Q: We start from a nanobody against an Acinetobacter HAD-superfamily subfamily IB hydrolase (TIGR01490), both numbered sequentially.

Target: MVNLALFDFDHTLTHTDSFKAFLSYSLSKTAYYKGHFKLLHYIVGYQCKMITDQKLRQKICQTAFAQYHKKQLLEIGRTFADTYLDQIISPHAKQRLTWHQSQGDRVVVVSSSLDVYLKPWCEKQGIDVICNQMTDNGTHYTGVFLGGDCGYEEKARRVQQRYNLTDYEQIFAYGDSNNDSAMLALADQKFYRWQKQ

Starting nanobody: QVQLQESGGGLVQAGGSLRLSCTTSGLDLSTSILSWFRQAPGEEREFVGAINSPLGLTDYADSVKGRFTISRDNAKNTFYLQMNSLKTEDTAVYYCAALRVLYRPPPSLRLYWGQGTQVTVSS

Co-folded model of the target and the binder:
């Protein structure tokens, strides 16, 4: 009987924020700076705690990627995954991933990061992924997340929709913030910032 | 490490002028979005104006367009709000803010605030 291992991505498997890095990677300097200017009110609202980080993330993606050519962004995302993401995975995290895989455990990344780069990275590792999926019209992205933002309670809800937890001997979960609290609550063995709880 | 401090507030007659300064430390103004906000008692903090330093673009609230101008002096690490033709409805605490926009990884999307300076416009 195998276990289920749930991992947050940013600041759990990585030592830095992949989403912000992807913005500068995927956008021209002009689009990047214009995007920040357009988003100023939402950024202020977030810093003043009037807007959630989930709302801000949705507005950032709409601003950055609405009307972005799908094929181009997917190619950029794959290259980003193959180069930048590999460099920011911590050795400690990689050892733990390898340990779970060596036992035949089901490993799942559960993240508010974008499918464009996180999905190809997870596929390369042989790992399942639950994350923010951007919708598209067949040729261009809309910048809107399918089913809303994958954070907080939504992380736990999507895990339970995709996996029957009673099929596994134990549930492991790894996270670093309140964004992960509901996911951590699903687990028999909980690791918060790499410390067993 | 990044600090912003407003100065230059005070009491001024309607129709008068005032220049606010925002002195910064630990920040490269040329790569930042520099902005001013204001808050009157019992109201939400409202946008006054901003400059997108990397692109040289400016934007102002409709209520202040043509009367207020944002400028910066990189050598002094200071940016300004020049307020002309002041009205009593401009009475508020004025806050400067800087959004640090780094393009290269690792990214930093940091917004920094000053403590505020009172501007009072008497009739």
């Amino acid at each position: 009987m195998v276990n289920l291992a749930l991992f947050d991505f940013d600041h759990t498997l990585t030592h830095t924020d992949s989403f912000k890095a992807f913005l500068s990677y995927s956008l021209s300097k002009t689009a990047y700076y214009k995007g920040h200017f357009k988003l100023l009110h939402y950024i202020v609202g977030y810093q003043c705690k009037m807007i959630t980080d989930q709302k801000l993330r949705q507005k950032i993606c709409q601003t950055a990627f609405a009307q972005y050519h799908k094929k181009q962004l997917l190619e950029i995302g794959r290259t980003f995954a193959d180069t930048y993401l590999d460099q920011i995975i911590s050795p400690h995290a990689k050892q733990r991933l390898t340990w779970h895989q060596s036992q035949g455990d089901r490993v799942v990344v559960v993240s508010s990061s974008l499918d464009v780069y996180l999905k190809p990275w997870c596929e390369k590792q042989g790992i399942d992924v639950i994350c923010n999926q951007m919708t598209d019209n067949g040729t261009h992205y809309t910048g809107v997340f399918l089913g809303g933002d994958c954070g907080y309670e939504e992380k736990a809800r999507r895990v339970q929709q995709r996996y029957n937890l009673t099929d596994y001997e134990q549930i492991f979960a790894y996270g670093d913030s309140n964004n992960d609290s509901a996911m951590l609550a699903l687990a028999d063995q909980k690791f918060y910032r790499w410390q067993k709880q | 490490q990044v600090q912003l401090q407003e100065s230059g507030g005070g009491l001024v007659q309607a129709g008068g002028s005032l220049r606010l300064s925002c002195t910064t430390s630990g920040l490269d103004l040329s790569t930042s979005i520099l902005s001013w906000f204001r808050q009157a008692p019992g109201e939400e903090r409202e946008f006054v104006g901003a400059i997108n330093s990397p692109l040289g673009l400016t934007d102002y609230a409709d209520s202040v367009k043509g009367r207020f101008t944002i400028s910066r002096d990189n050598a002094k690490n200071t940016f300004y709000l020049q307020m002309n033709s002041l009205k009593t409805e401009d009475t508020a605490v004025y806050y400067c803010a800087a959004l640090r926009v780094l393009y290269r990884p690792p990214p930093s999307l940091r917004l920094y605030w000053g403590q505020g300076t009172q501007v009072t416009v008497s009739s």

How does it sit?

A: Mainly against a helical, aromatic-rich surface. CDR1 and CDR2 meet the target's Y33 and F37, CDR3 reaches its K20, Y32, H36 and I43, and the framework covers its V44. Every structure here, and every gain, loss or tie, is computed rather than measured.

Q: Tell me plainly whether nanobody mutations I33Y+P54L+L55R help or harm binding.

A: They harm predicted binding badly, leaving no reliable pose. The original residues lie against the target's Y33, K34, H36 and F37, where added bulk or charge may fit poorly.

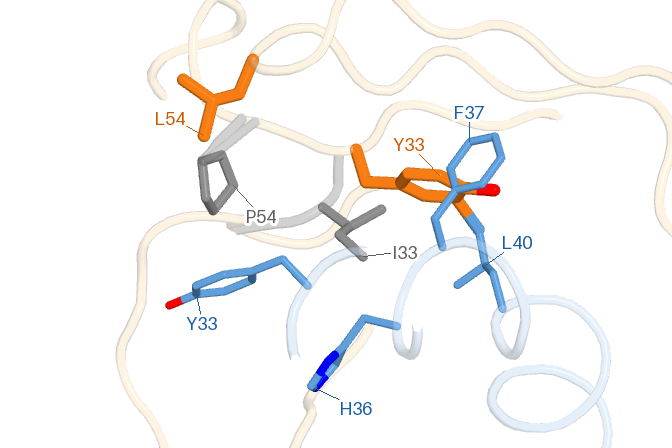
I33Y and P54L near target Y33, H36 and F37, with old side chains gray, new ones orange and target residues blue. These views use one predicted model apiece and draw its polar contacts as dashes; only those that persist from model to model count as bonds in the text.

Q: Would L57I+L109P+L111W hurt the nanobody's grip?

A: Yes, predicted binding weakens sharply, with no dependable placement. In CDR3, L109 rests on target K20, and L111 on target I43, V44 and Q47. Proline could distort the loop, or tryptophan crowd it.

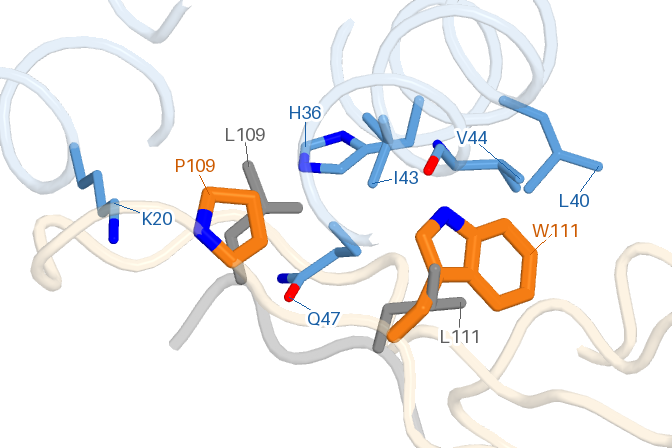
L109P and L111W overlaid on the earlier pose, near target K20, I43 and V44.

Q: Should P54S+Y103L+P106F be considered a gain-of-binding variant?

A: No, it is predicted to lose heavily, and its position becomes uncertain. CDR3's Y103 lies against target Y32 and hydrogen-bonds to nearby backbone. Losing that ring may matter, as may replacing two loop-stiffening prolines.

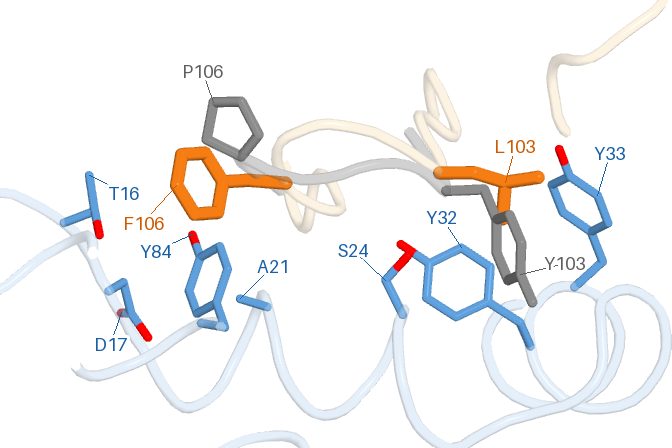
Y103L and P106F near target S24, Y32 and Y84.

Q: Does L99D+P106I+P107D weaken the interaction?

A: Yes, the modelled interaction weakens. In CDR3, D99 trades leucine's packing on target H36 and I43 for a hydrogen bond to H36, while position 107 leaves target K20. The bond may not repay the lost packing.

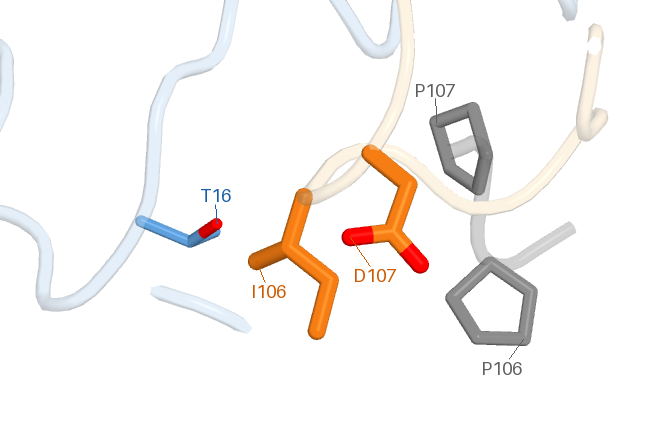
P106I and P107D near target T16, with the old nanobody overlaid on the new pose.

Q: Could N52S+L55I+L99S boost binding?

A: No, it is predicted to reduce binding greatly, and no convincing pose emerges. CDR2's N52 hydrogen-bonds to the backbone of target Y33 and touches target F37. Serines here and at 99 may be too short to keep contact.

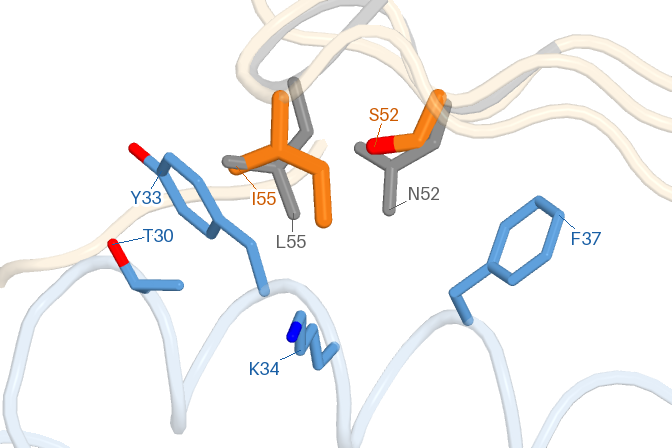
N52S and L55I near target Y33, K34 and F37.

Q: Does L102D compromise recognition of the target?

A: Yes, predicted recognition suffers. This CDR3 position keeps its backbone hydrogen bond to target Y32, but neighboring Y103 loses packing and a hydrogen bond at target S24, suggesting a loop shift.

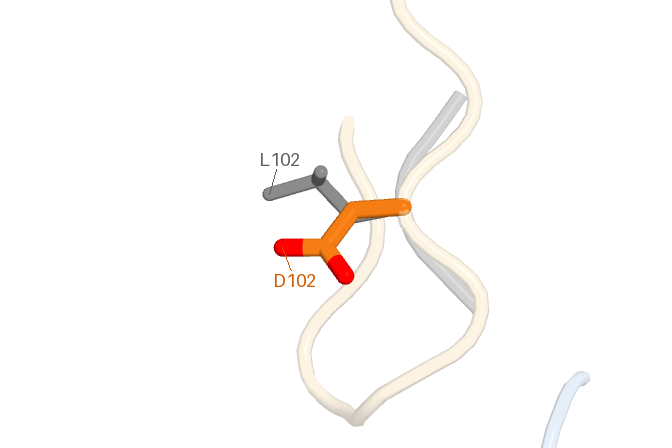
L102D, with no target residue close enough to draw.

Q: Does N52L+L102D+L109F help or harm?

A: It helps predicted binding and becomes the current lead. L52 exchanges asparagine's hydrogen bond for packing on target Y33 and F37. Position 109, previously against target K20, now meets target H36 and I43, while D102 only grazes target Y32. Since L102D alone does worse, the added hydrophobic packing plausibly drives the gain.

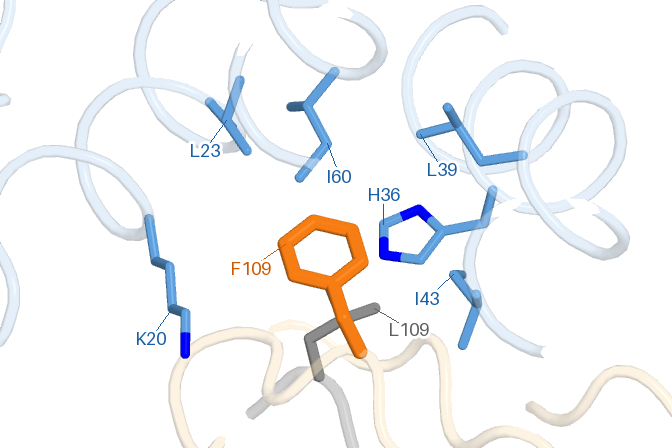
L109F near target K20, H36 and I43.

Q: Would S35L+V101A+R110Q hurt the current lead's grip?

A: Yes, the predicted loss is large, with no reliable pose. CDR3's V101 sits against target Y33 and H36, so alanine may leave a gap. Leucine might also crowd position 35, which skims target L40.

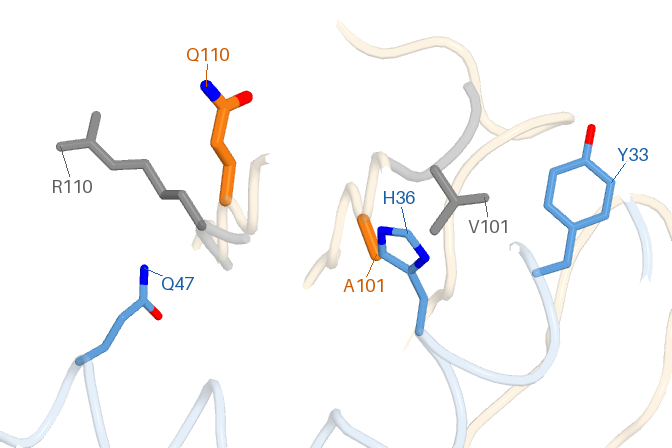
V101A and R110Q overlaid on the earlier pose, near target Y33, H36 and Q47.

Q: Is A50G+L57F+Y103F a gain-of-binding variant?

A: No, predicted binding is neutral, so the current lead stays. In CDR2, position 50 loosens from target F37 and position 57 leaves target K34. F103 keeps tyrosine's packing and adds target Y33, suggesting the hydroxyl is dispensable.

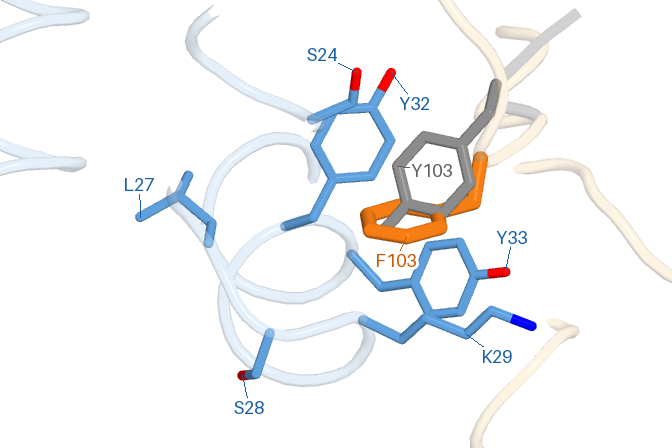
Y103F near target S24, K29, Y32 and Y33.

Q: Does L111R weaken the interaction?

A: Yes, greatly in the prediction, which finds no settled pose. L111 lies against target V44 and Q47, and a long, charged side chain probably suits that partly nonpolar spot poorly.

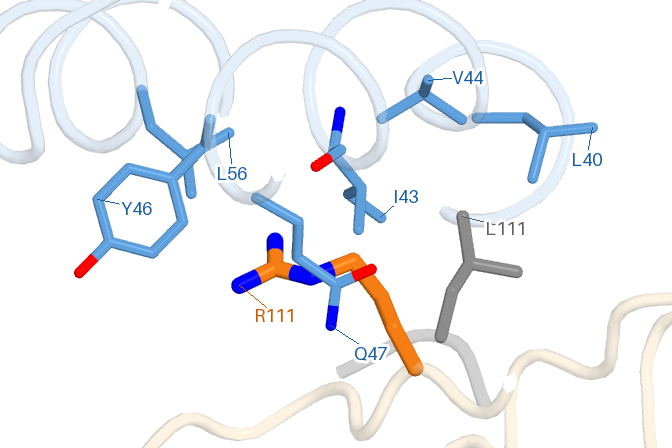
L111R overlaid on the earlier pose, near target I43, V44 and Q47.

Q: Could S35K+L99F+F109L boost binding?

A: No, it is expected to cut binding steeply, leaving the placement uncertain. The mutations remove the ring resting on target H36 and I43, enlarge another H36 contact and put charge near target L40. Any could be responsible.

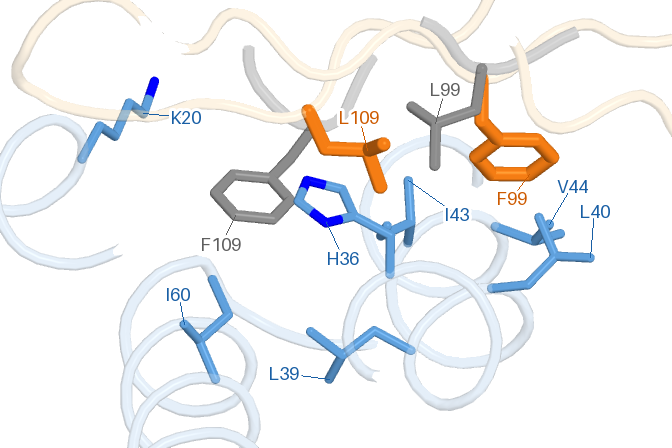
L99F and F109L overlaid on the earlier pose, near target H36, L40 and I43.

Q: Does S35F+I51Q+Y103F compromise recognition?

A: Yes, severely in the model, with no trustworthy pose. Y103F is tolerated in an earlier round, so suspicion falls on S35F and I51Q. Both positions scarcely reach the target and may instead support the nanobody's fold.

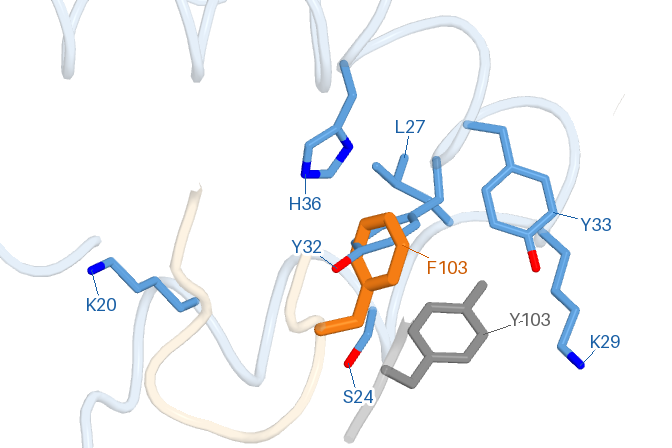
Y103F overlaid on the earlier pose, near target K29, Y32 and Y33.

Q: Tell me plainly whether S30D helps or harms.

A: It helps predicted binding and joins the current lead. Neither serine nor aspartate makes steady target contact, but neighboring T31 now touches target Y33, so the benefit may come indirectly through CDR1's shape.

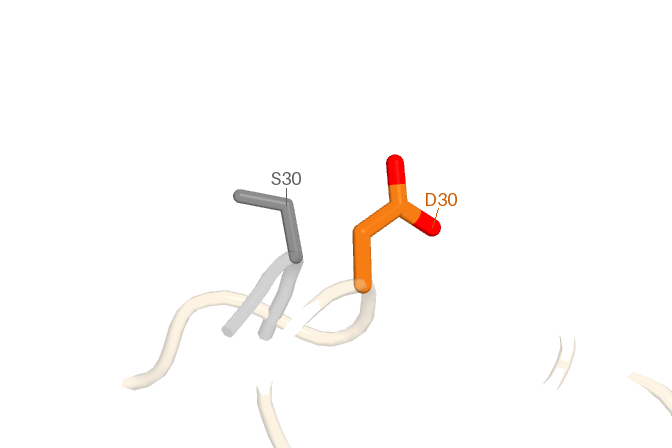
S30D, with no target residue close enough to draw.

Q: Would T31D+R100P+P105I hurt the grip?

A: No, it improves the predicted grip, and all three carry forward. D31 replaces packing on target Y33 with a hydrogen bond, and position 105 gains a backbone hydrogen bond to target Y32. Position 100 stays clear of the target, though proline may stiffen CDR3. Some other CDR3 contacts disappear, and no single mutation can take the credit.

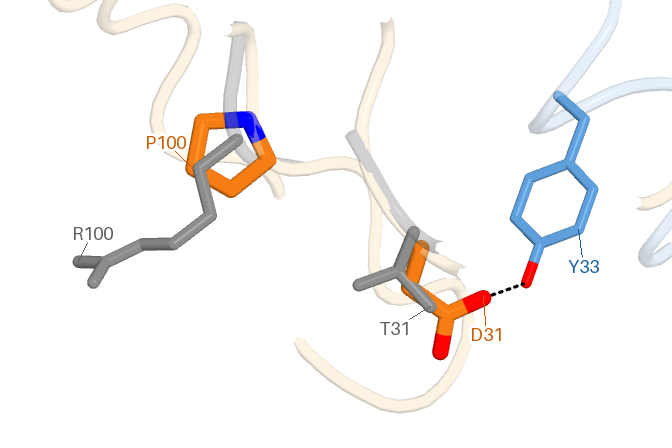
T31D and R100P, with target Y33.

Q: Should Y103W count as a gain of binding?

A: No, predicted binding is neutral, and tyrosine stays. Both rings lie against target K29, Y32 and Y33, so the larger one apparently adds little.

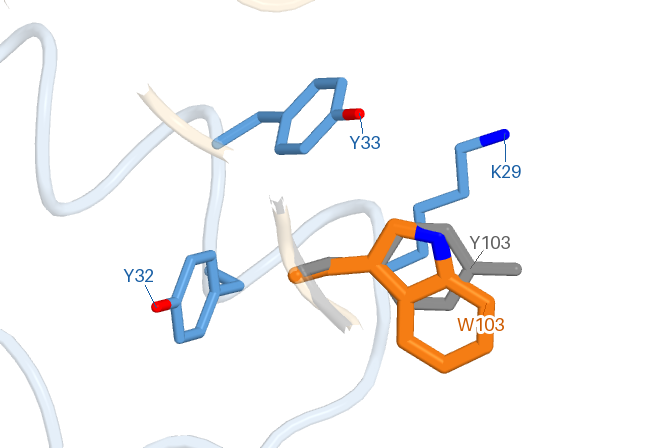
Y103W near target K29, Y32 and Y33.

Q: Does L55H+Y103S+P107Y weaken the interaction?

A: Yes, the modelled interaction is much weaker. Position 55 loses target T30 and K34, and serine gives up the ring's packing at 103. Proline at 107 nestles among target K20, L23, Y32 and H36, whereas tyrosine merely brushes K20.

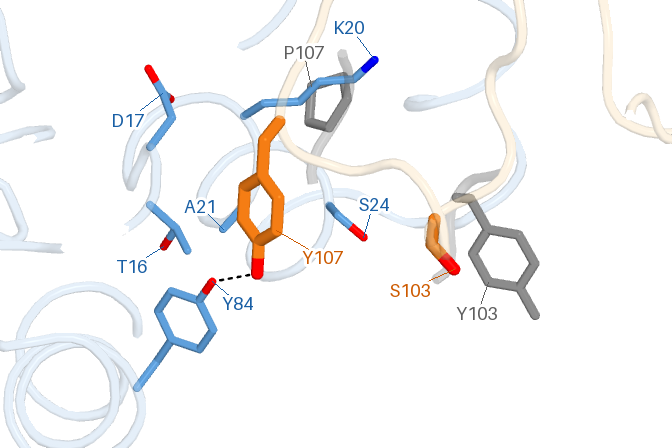
Y103S and P107Y near target K20, A21 and S24, with the old nanobody overlaid on the new pose.

Q: Could I105V boost binding?

A: No, predicted binding stays level, and isoleucine remains. The hydrogen bond to target Y32 comes from the backbone, which valine supplies equally well.

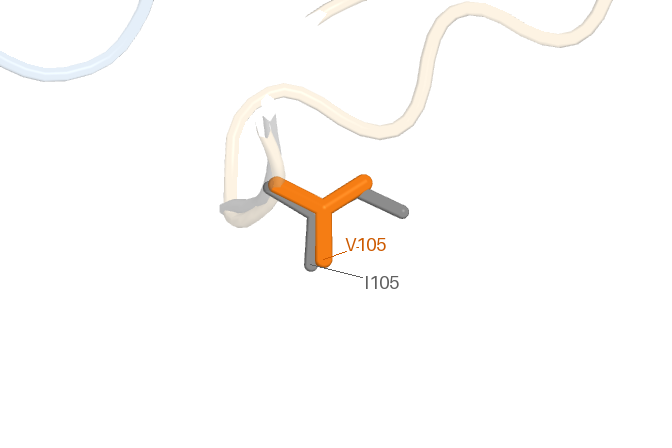
I105V, with no target residue close enough to draw.

Q: Which design comes out best overall?

A: The one carrying S30D+T31D+N52L+R100P+L102D+P105I+L109F. Its predicted binding is far better than the starting design's, and its interface is confidently modelled.

Final nanobody: QVQLQESGGGLVQAGGSLRLSCTTSGLDLDDSILSWFRQAPGEEREFVGAILSPLGLTDYADSVKGRFTISRDNAKNTFYLQMNSLKTEDTAVYYCAALPVDYRIPPSFRLYWGQGTQVTVSS

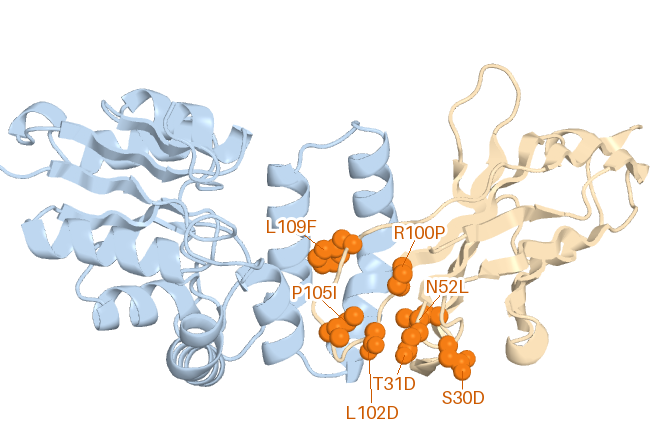
The whole final complex, with the target pale blue, the nanobody pale orange and the changed side chains as orange spheres.

Q: What does this target want from a binder?

A: The predictions favor mostly hydrophobic cover for its Y32, Y33, H36 and F37, supplied by the nanobody's I33, L52, L55, V101 and compact P107. They favor phenylalanine at 109, reaching target L23, H36, I43 and I60, and an aromatic ring at 103, where tyrosine, phenylalanine and tryptophan all appear acceptable. Polar contacts complete the fit: aspartate at 31 bonds to target Y33, and the backbone at 102 and 105 to target Y32. Aspartate at 30 is also favored, apparently indirectly.

The clearest things to avoid are arginine in place of L111 and L102D on its own. Large residues at 35, nonaromatic ones at 103 and replacements for L55, L99 or P107 also look unfavorable, though that evidence comes only from combined mutations.